This site on acylphosphatase from Bacillaceae poses a problem of mixed chemistry. A helix presents aromatic, polar and positively charged side chains, while nearby loops offer glycine backbone, proline and leucine. A binder has to cover the nonpolar surfaces without leaving polar groups buried and unpaired. All structures and outcomes here are computed predictions, and none is measured.

Target sequence: MVKTKLFVHGHVQGVGFRYYAQTKAIHRNIKGFAKNMDNGSVEIVAEGETRQLEAFIDDMKKGSPLAKVKDIEQTECSEEETFSAFDIRY

Starting nanobody: QVQLQESGGGLVQPGGSLRLSCAASGSLSRILGMGWYRQPPGKQREWVATIYSNGGLDYADSVKGRFAISRDNAKNTVYLQMNDLKPEDTAVYYCNAAERSGISWGQGTQVTVSS

Modelled complex:
Amino acid sequence: MVKTKLFVHGHVQGVGFRYYAQTKAIHRNIKGFAKNMDNGSVEIVAEGETRQLEAFIDDMKKGSPLAKVKDIEQTECSEEETFSAFDIRY
Amino acid sequence: QVQLQESGGGLVQPGGSLRLSCAASGSLSRILGMGWYRQPPGKQREWVATIYSNGGLDYADSVKGRFAISRDNAKNTVYLQMNDLKPEDTAVYYCNAAERSGISWGQGTQVTVSS
């Protein structure tokens, strides 16, 4: 199990992107959350197997049909929280 | 929040077809996307297909070419046409809908594919 943090930049709020992220997380067996940030980006904490996590990150780069992803920052996640699902946080 | 009711499940032989319906009540003008998911016996829920408000479609690889998602705006209903059904398609099928305020889920409808 590997955990990472992403900040997704672009036209990604109010366009169903967090729903898209949750959909792909279910598909890839990824746990964590997606949360809108005040600066207009979406924070994603994602935990899963390495190969599935890589595929999930590729899904985030593509983005939903309504969103336009311009950039993704990936950082190491120091989050100690464990996850049983992929949640949308508000 | 929108309320969702699935229907159209049942027992069908391999190679058969079913059409699932997901009727939405409440305000639909704010729905960003609707999707179908399934939970096979003893397994985790898995994604099947999504239709977005702009008409964009997306499918899991396991159902591409066999399943088609569609929406009838006049009836506030999303459909899943399932063709060439296989025993591994046996599951409870759920729909959901995303609004800006959150995601609503239906109660599920059983699909059983058995020879």

Numbering runs sequentially along each chain, not by an antibody scheme. Initially, binder Gly35 and Asn96 hydrogen-bond to target Tyr19, and binder Thr50, Tyr52, Asn96, Ala98 and Ile103 pack around it. Framework residues Tyr37 and Trp47 lie farther along the target helix, and binder Asp58 forms a salt bridge with target Lys24. All mutations are in the binder, and each round is compared with the working design, the best so far.

Q: What happens with R100E and I103V, both in CDR3?

A: The variant ranks better and becomes the working design. Binder Arg100 packs against target Gly14 and hydrogen-bonds to its backbone, whereas Glu100 forms a salt bridge with target Arg18. The shorter Val103 loosens the packing of Ile103 against target Tyr19 and Ile88. Charge pairing is the likelier benefit, although neither mutation is tested alone.

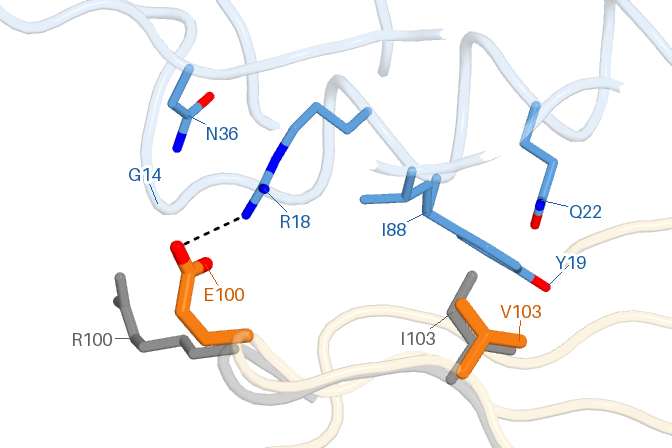
R100E and I103V near target Gly14, Arg18, Tyr19 and Ile88, with old side chains gray, new ones orange and target residues blue. The close-ups each come from a single predicted structure, whose polar contacts are dashed; some don't hold up in repeat predictions, and the text doesn't count them.

Q: How do Y52T in CDR2 and S101Y in CDR3 fare?

A: They score below the working design and are dropped. The nanobody docks differently: binder Tyr52 rests against target Tyr19, Ser64 and Pro65, but Thr52 only grazes target Ile88 and Tyr90. Position 101 moves from brushing target Tyr90 to brushing Ile26 and Lys31. The lost ring may help set the orientation.

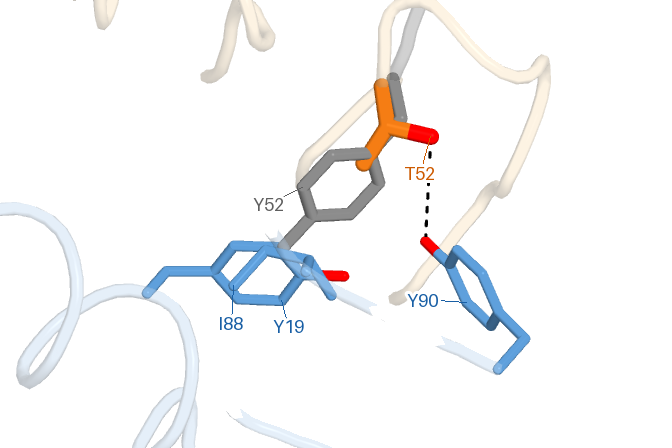
Y52T with target Tyr19, Ile88 and Tyr90, the old binder superimposed on the new pose.

Q: What about G35A in CDR1 with T50V in CDR2?

A: This pair ranks far worse and is discarded. In the working design, the backbone of binder Gly35 bonds to target Tyr19 and binder Thr50 packs against that ring. The variant has no reliable placement, perhaps because even an added methyl group crowds the tyrosine.

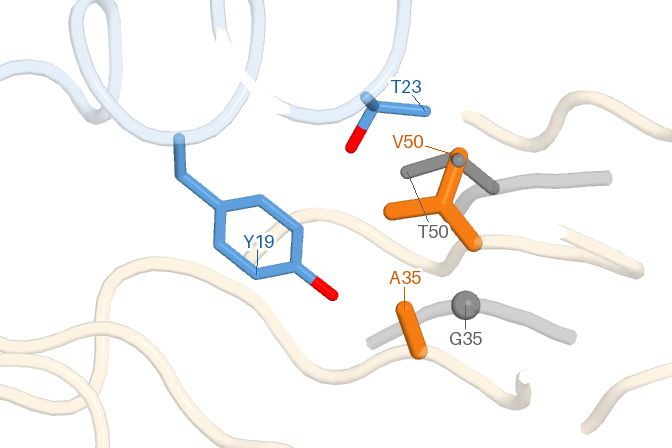
G35A and T50V beside target Tyr19 and Thr23.

Q: Where do L32F in CDR1 and Y52K in CDR2 rank?

A: They score far below the working design, which stays. Binder Leu32 normally meets target Gly16, and binder Tyr52 spans target Tyr19, Ser64 and Pro65. No dependable complex emerges after the change. A flexible, charged lysine plausibly suits that uncharged patch less well than a ring does.

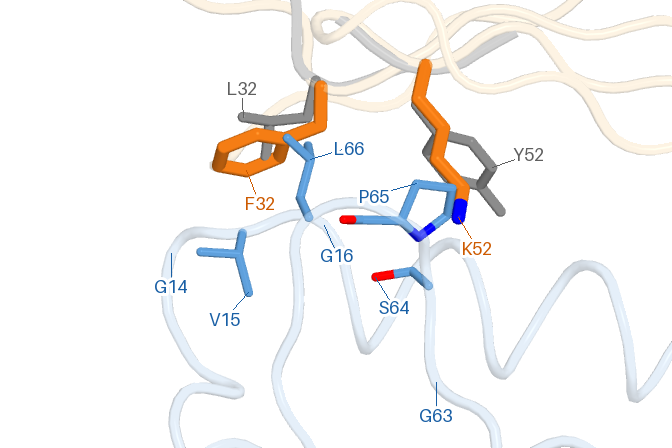
L32F and Y52K overlaid on the earlier pose, with target Gly14 to Gly16 and Gly63 to Leu66.

Q: What if L32F comes with A98G in CDR3?

A: The result ranks far better, and both mutations are kept. Where Leu32 packs only against target Gly16, Phe32 covers target Gly14, Val15, Gly16 and Leu66, and a flat ring suits the exposed backbone of a glycine-rich loop. Gly98 only skims target Tyr19, against which Ala98 packs, and binder Thr50 also loses its packing there. The previous loss may therefore stem from the lysine, unless Phe32 needs the room that Gly98 provides.

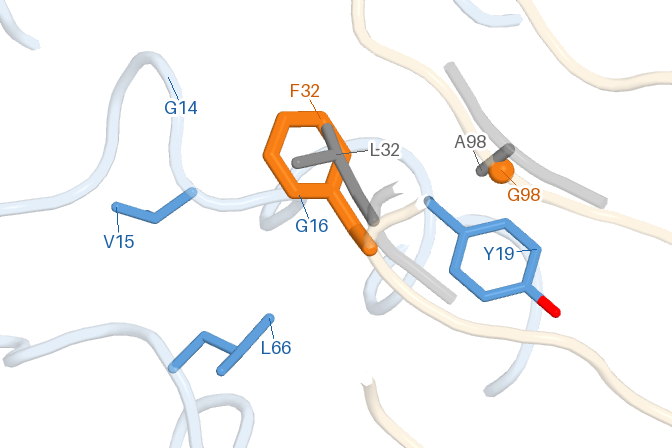
L32F and A98G with target Gly14, Val15, Gly16, Tyr19 and Leu66.

Q: How does CDR3 respond to N96W and G102I?

A: The variant ranks far worse and is set aside. Binder Asn96 hydrogen-bonds to target Tyr19, and the backbone of binder Gly102 to target Tyr90, but their replacements yield no trustworthy pose. Bulky side chains probably obstruct these close polar contacts.

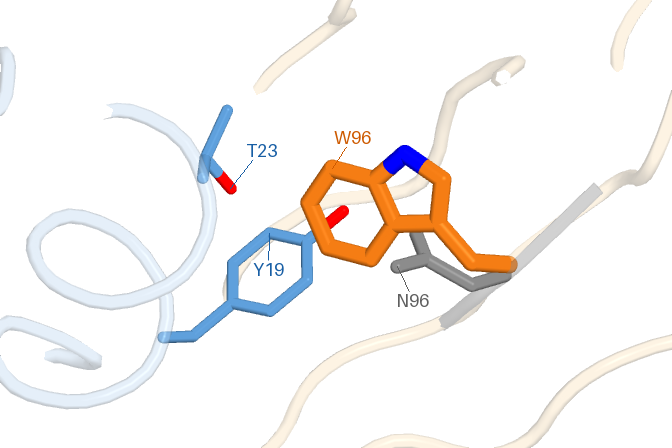
N96W overlaid on the earlier pose, near target Tyr19 and Thr23.

Q: What follows from G33W in CDR1 and E100Y in CDR3?

A: They score far below the working design and are not kept. Tyrosine lacks the charge that pairs binder Glu100 with target Arg18, and tryptophan adds bulk where binder Gly33 grazes target Tyr19. Either could explain why the docking becomes uncertain.

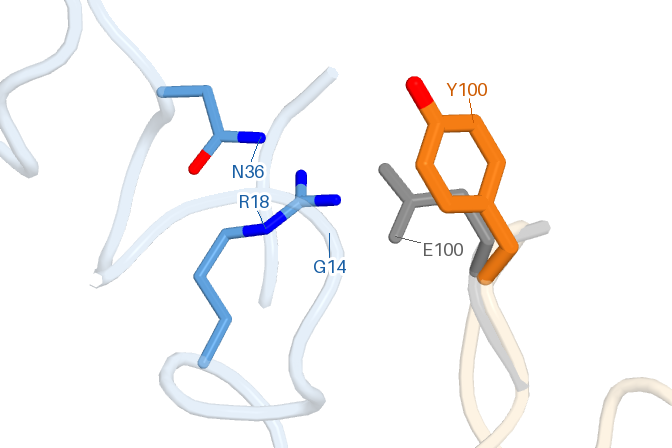
E100Y overlaid on the earlier pose, with target Gly14, Arg18 and Asn36.

Q: And G35E in CDR1 with G98R in CDR3?

A: This round ranks far worse, so both glycines remain. Each lies beside target Tyr19, Gly35 bonding through its backbone and Gly98 touching lightly. The variant cannot be placed with confidence, which suggests little room for long, charged side chains around that ring.

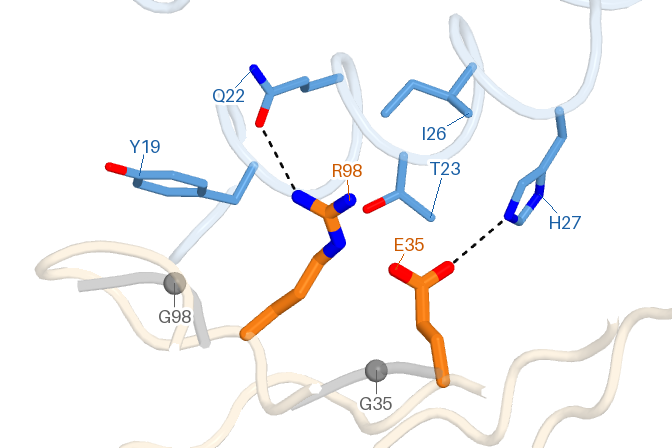
G35E and G98R with target Tyr19, Gln22, Thr23, Ile26 and His27.

Q: How do G33S in CDR1 and S101I in CDR3 compare?

A: They score far below the working design and are rejected. Binder Gly33 and Ser101 make only glancing contact with target Tyr19 and Tyr90, respectively, yet the variant has no settled pose. These contacts do not explain so large a loss.

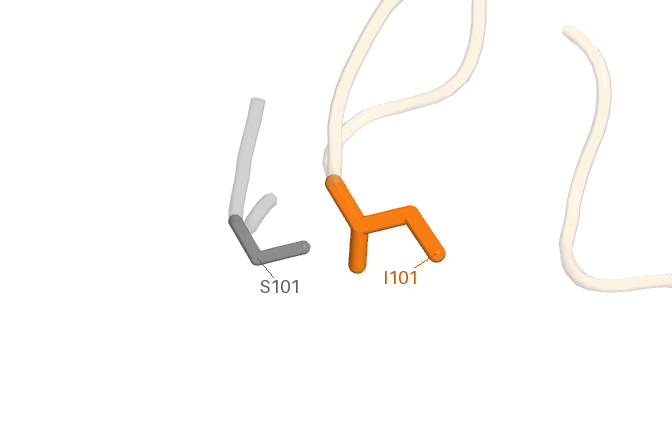
S101I, with no target residue near enough to draw.

Q: What do E100F and V103F do in CDR3?

A: The design ranks far worse, and neither mutation stays. In the working design, binder Glu100 pairs with target Arg18, and binder Val103 now packs against target Tyr19. The phenylalanines give no credible docking, possibly because one removes the charge and the other overfills its space.

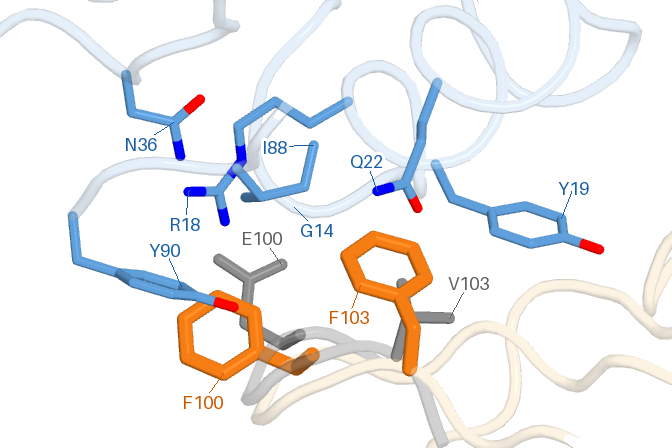
E100F and V103F among target Arg18, Tyr19, Gln22, Ile88 and Tyr90.

Q: What is the effect of Y52F in CDR2 with G98T in CDR3?

A: The pair scores far below the working design and is dropped. Beforehand, binder Tyr52 rests on target Pro65 and binder Gly98 skims target Tyr19; afterward, the placement is unreliable. A branched threonine may crowd the target ring, though the missing hydroxyl at position 52 could also matter.

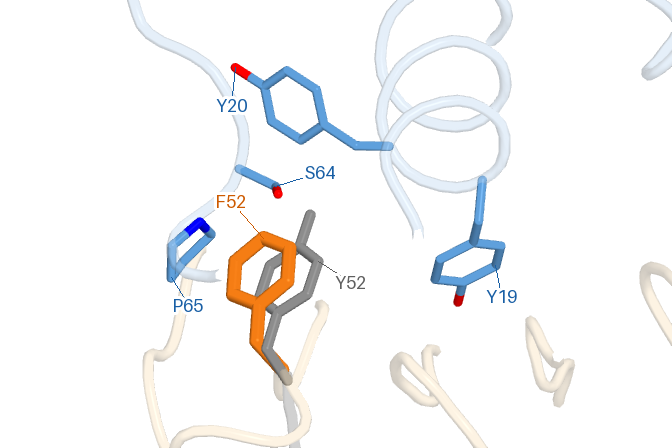
Y52F overlaid on the earlier pose, with target Tyr19, Tyr20, Ser64 and Pro65.

Q: Where do G33V in CDR1 and G98M in CDR3 leave the design?

A: It ranks far worse, and the working design is unchanged. Both glycines lightly touch target Tyr19, and no convincing complex is predicted without them. Light contact need not mean a cavity waiting to be filled, since glycine may be permitting a close approach or a particular backbone shape.

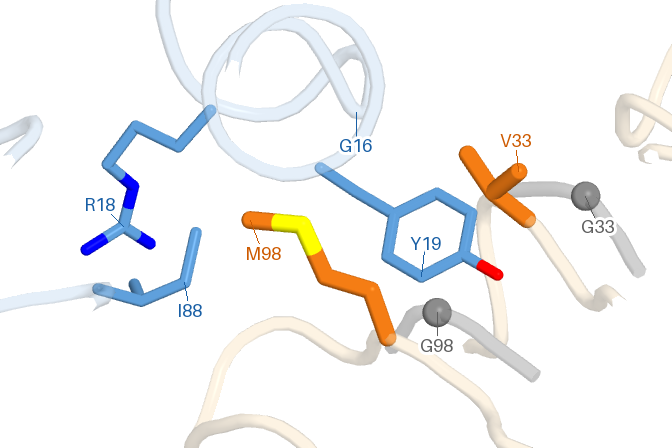
G33V and G98M with target Gly16, Arg18, Tyr19 and Ile88.

Q: How does the CDR3 pair N96I and V103F perform?

A: It scores far below the working design and is discarded. Binder Asn96 and Val103 both engage target Tyr19, but the variant sits differently, with Ile96 on target Pro65 and Phe103 on target Ser64, Pro65 and Leu66. Losing the asparagine's hydrogen bond, or adding bulk, may displace the loop.

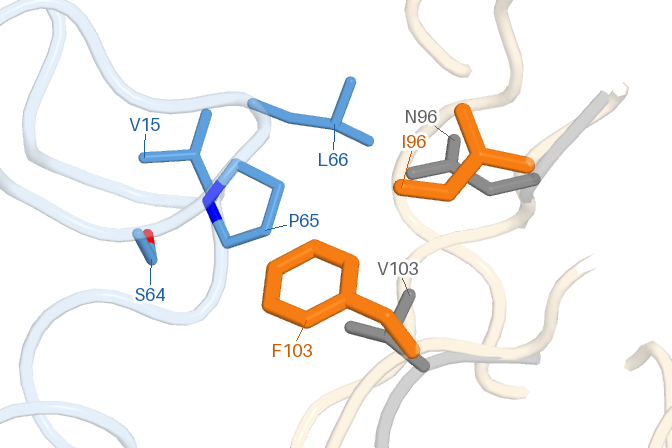
N96I and V103F with target Val15, Ser64, Pro65 and Leu66, the old binder superimposed on the new pose.

Q: What comes of F32L in CDR1 with A97L in CDR3?

A: The combination ranks far worse and is not carried forward. Leu32 packs against target Gly16 and Tyr19, giving up the hold of Phe32 on target Gly14, Val15 and Leu66. Position 97 grazes target Tyr19 either way. Binder Glu100 also loses its salt bridge and binder Val103 its packing. This fits a steadying role for Phe32, although Leu97 may share the blame.

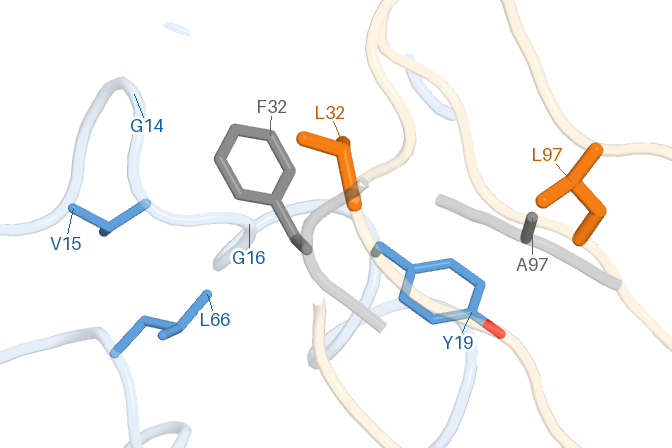
F32L and A97L with target Gly14 to Gly16, Tyr19 and Leu66.

Q: How do N54E and G56V fare in CDR2?

A: They score above the working design, and both are adopted. Asn54 packs against target Leu66, whereas Glu54 meets target Pro65. Val56 also packs against that proline, which Gly56 only brushes, while binder Phe32 loses its packing on target Leu66. Glu54 shows no salt bridge, so fuller coverage of the nonpolar proline ring is a reasonable explanation.

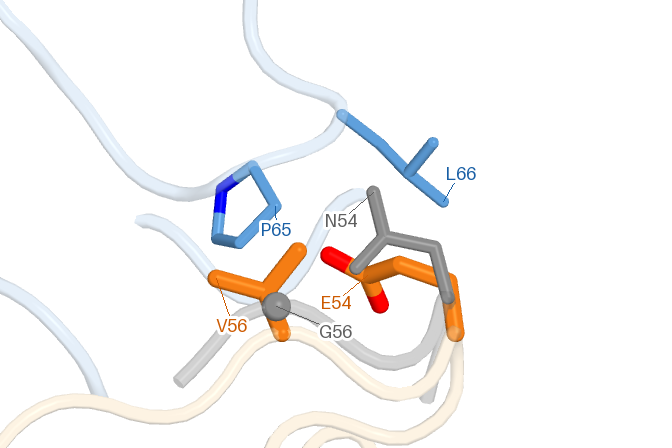
N54E and G56V beside target Pro65 and Leu66.

Q: What happens when CDR1 takes F32N and M34W?

A: The variant ranks far worse and is rejected. Of the target stretch from Gly14 to Gly16 under binder Phe32, the small, polar Asn32 retains only Gly16. Trp34, like Met34, hardly reaches target Tyr19. Binder Tyr52 gains packing against target Tyr20, but the reduced loop coverage probably outweighs it, and the tryptophan may also strain the nanobody.

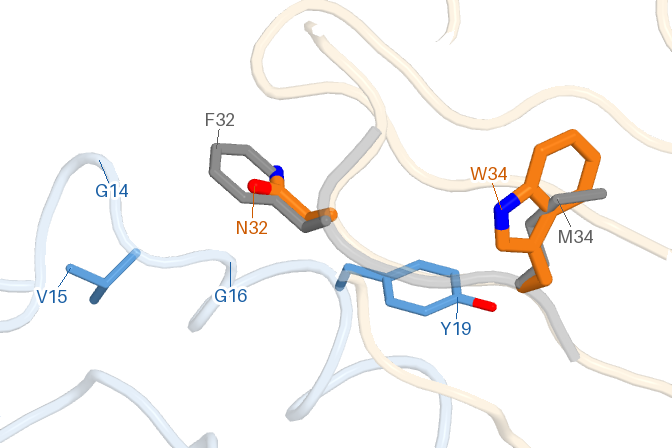
F32N and M34W with target Gly14, Val15, Gly16 and Tyr19.

Q: Where do Y52F and V56L, both in CDR2, rank?

A: They score far below the working design, which is retained. Phe52 keeps the tyrosine's contacts with target Tyr19 and Pro65 and adds target Tyr20 and Thr23, while Leu56 stays on the proline. Binder Glu100 gains a backbone hydrogen bond to target Arg18. However, binder Tyr37 loses its bond to target Thr23, and binder Trp105 its packing on target Ile26. Local gains seem to come at the framework's expense.

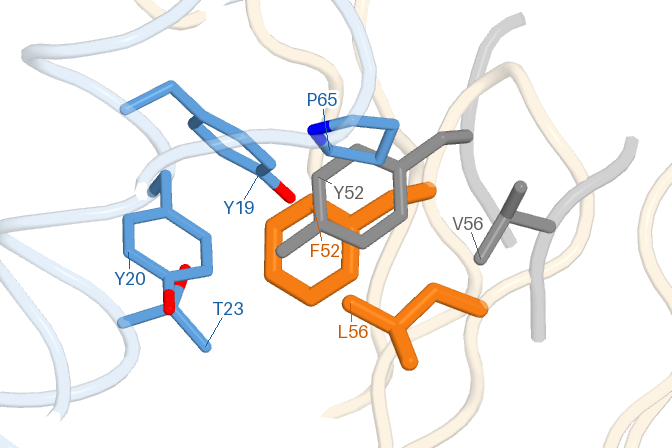
Y52F and V56L with target Tyr19, Tyr20, Thr23 and Pro65.

The best design overall carries L32F, N54E, G56V, A98G, R100E and I103V. It ranks far better than the start, and its interface is predicted with confidence.

Final sequence: QVQLQESGGGLVQPGGSLRLSCAASGSLSRIFGMGWYRQPPGKQREWVATIYSEGVLDYADSVKGRFAISRDNAKNTVYLQMNDLKPEDTAVYYCNAGEESGVSWGQGTQVTVSS

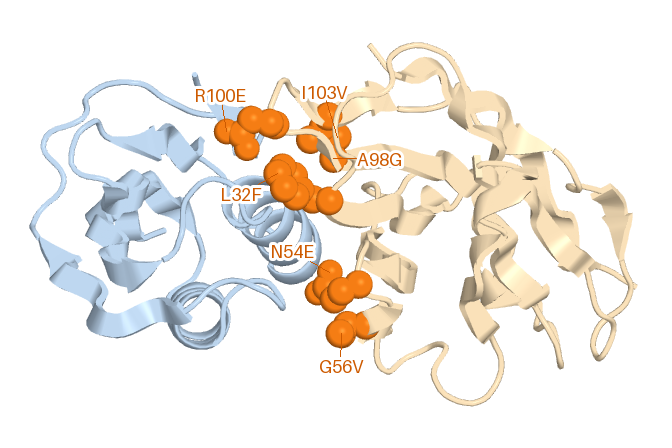
The whole final complex, with the target pale blue, the binder pale orange and side chains that differ from the start as orange spheres.

The predictions favor a binder that fits closely around target Tyr19, with hydrogen bonds from binder Gly35 and Asn96, modest packing from Val103, and glycines at positions 33 and 98. Beside this center, they favor phenylalanine at binder position 32 over the target's glycine-rich loop, and binder Tyr52, Glu54 and Val56 around target Pro65. Acidic side chains at binder positions 58 and 100 complement target Lys24 and Arg18. The framework aromatics Tyr37, Trp47 and Trp105 cover target Thr23, Ile26 and His27, while the backbone of binder Gly102 bonds to target Tyr90.

Because the mutations come in pairs, individual contributions remain inferences. Even so, the predictions argue against enlarging the glycines near target Tyr19, making binder position 96 hydrophobic, putting aromatic rings at 100 or 103, shrinking Phe32 or replacing Tyr52. They favor small side chains close to the target's central tyrosine, rings against its loops and negative charges opposite its positive ones.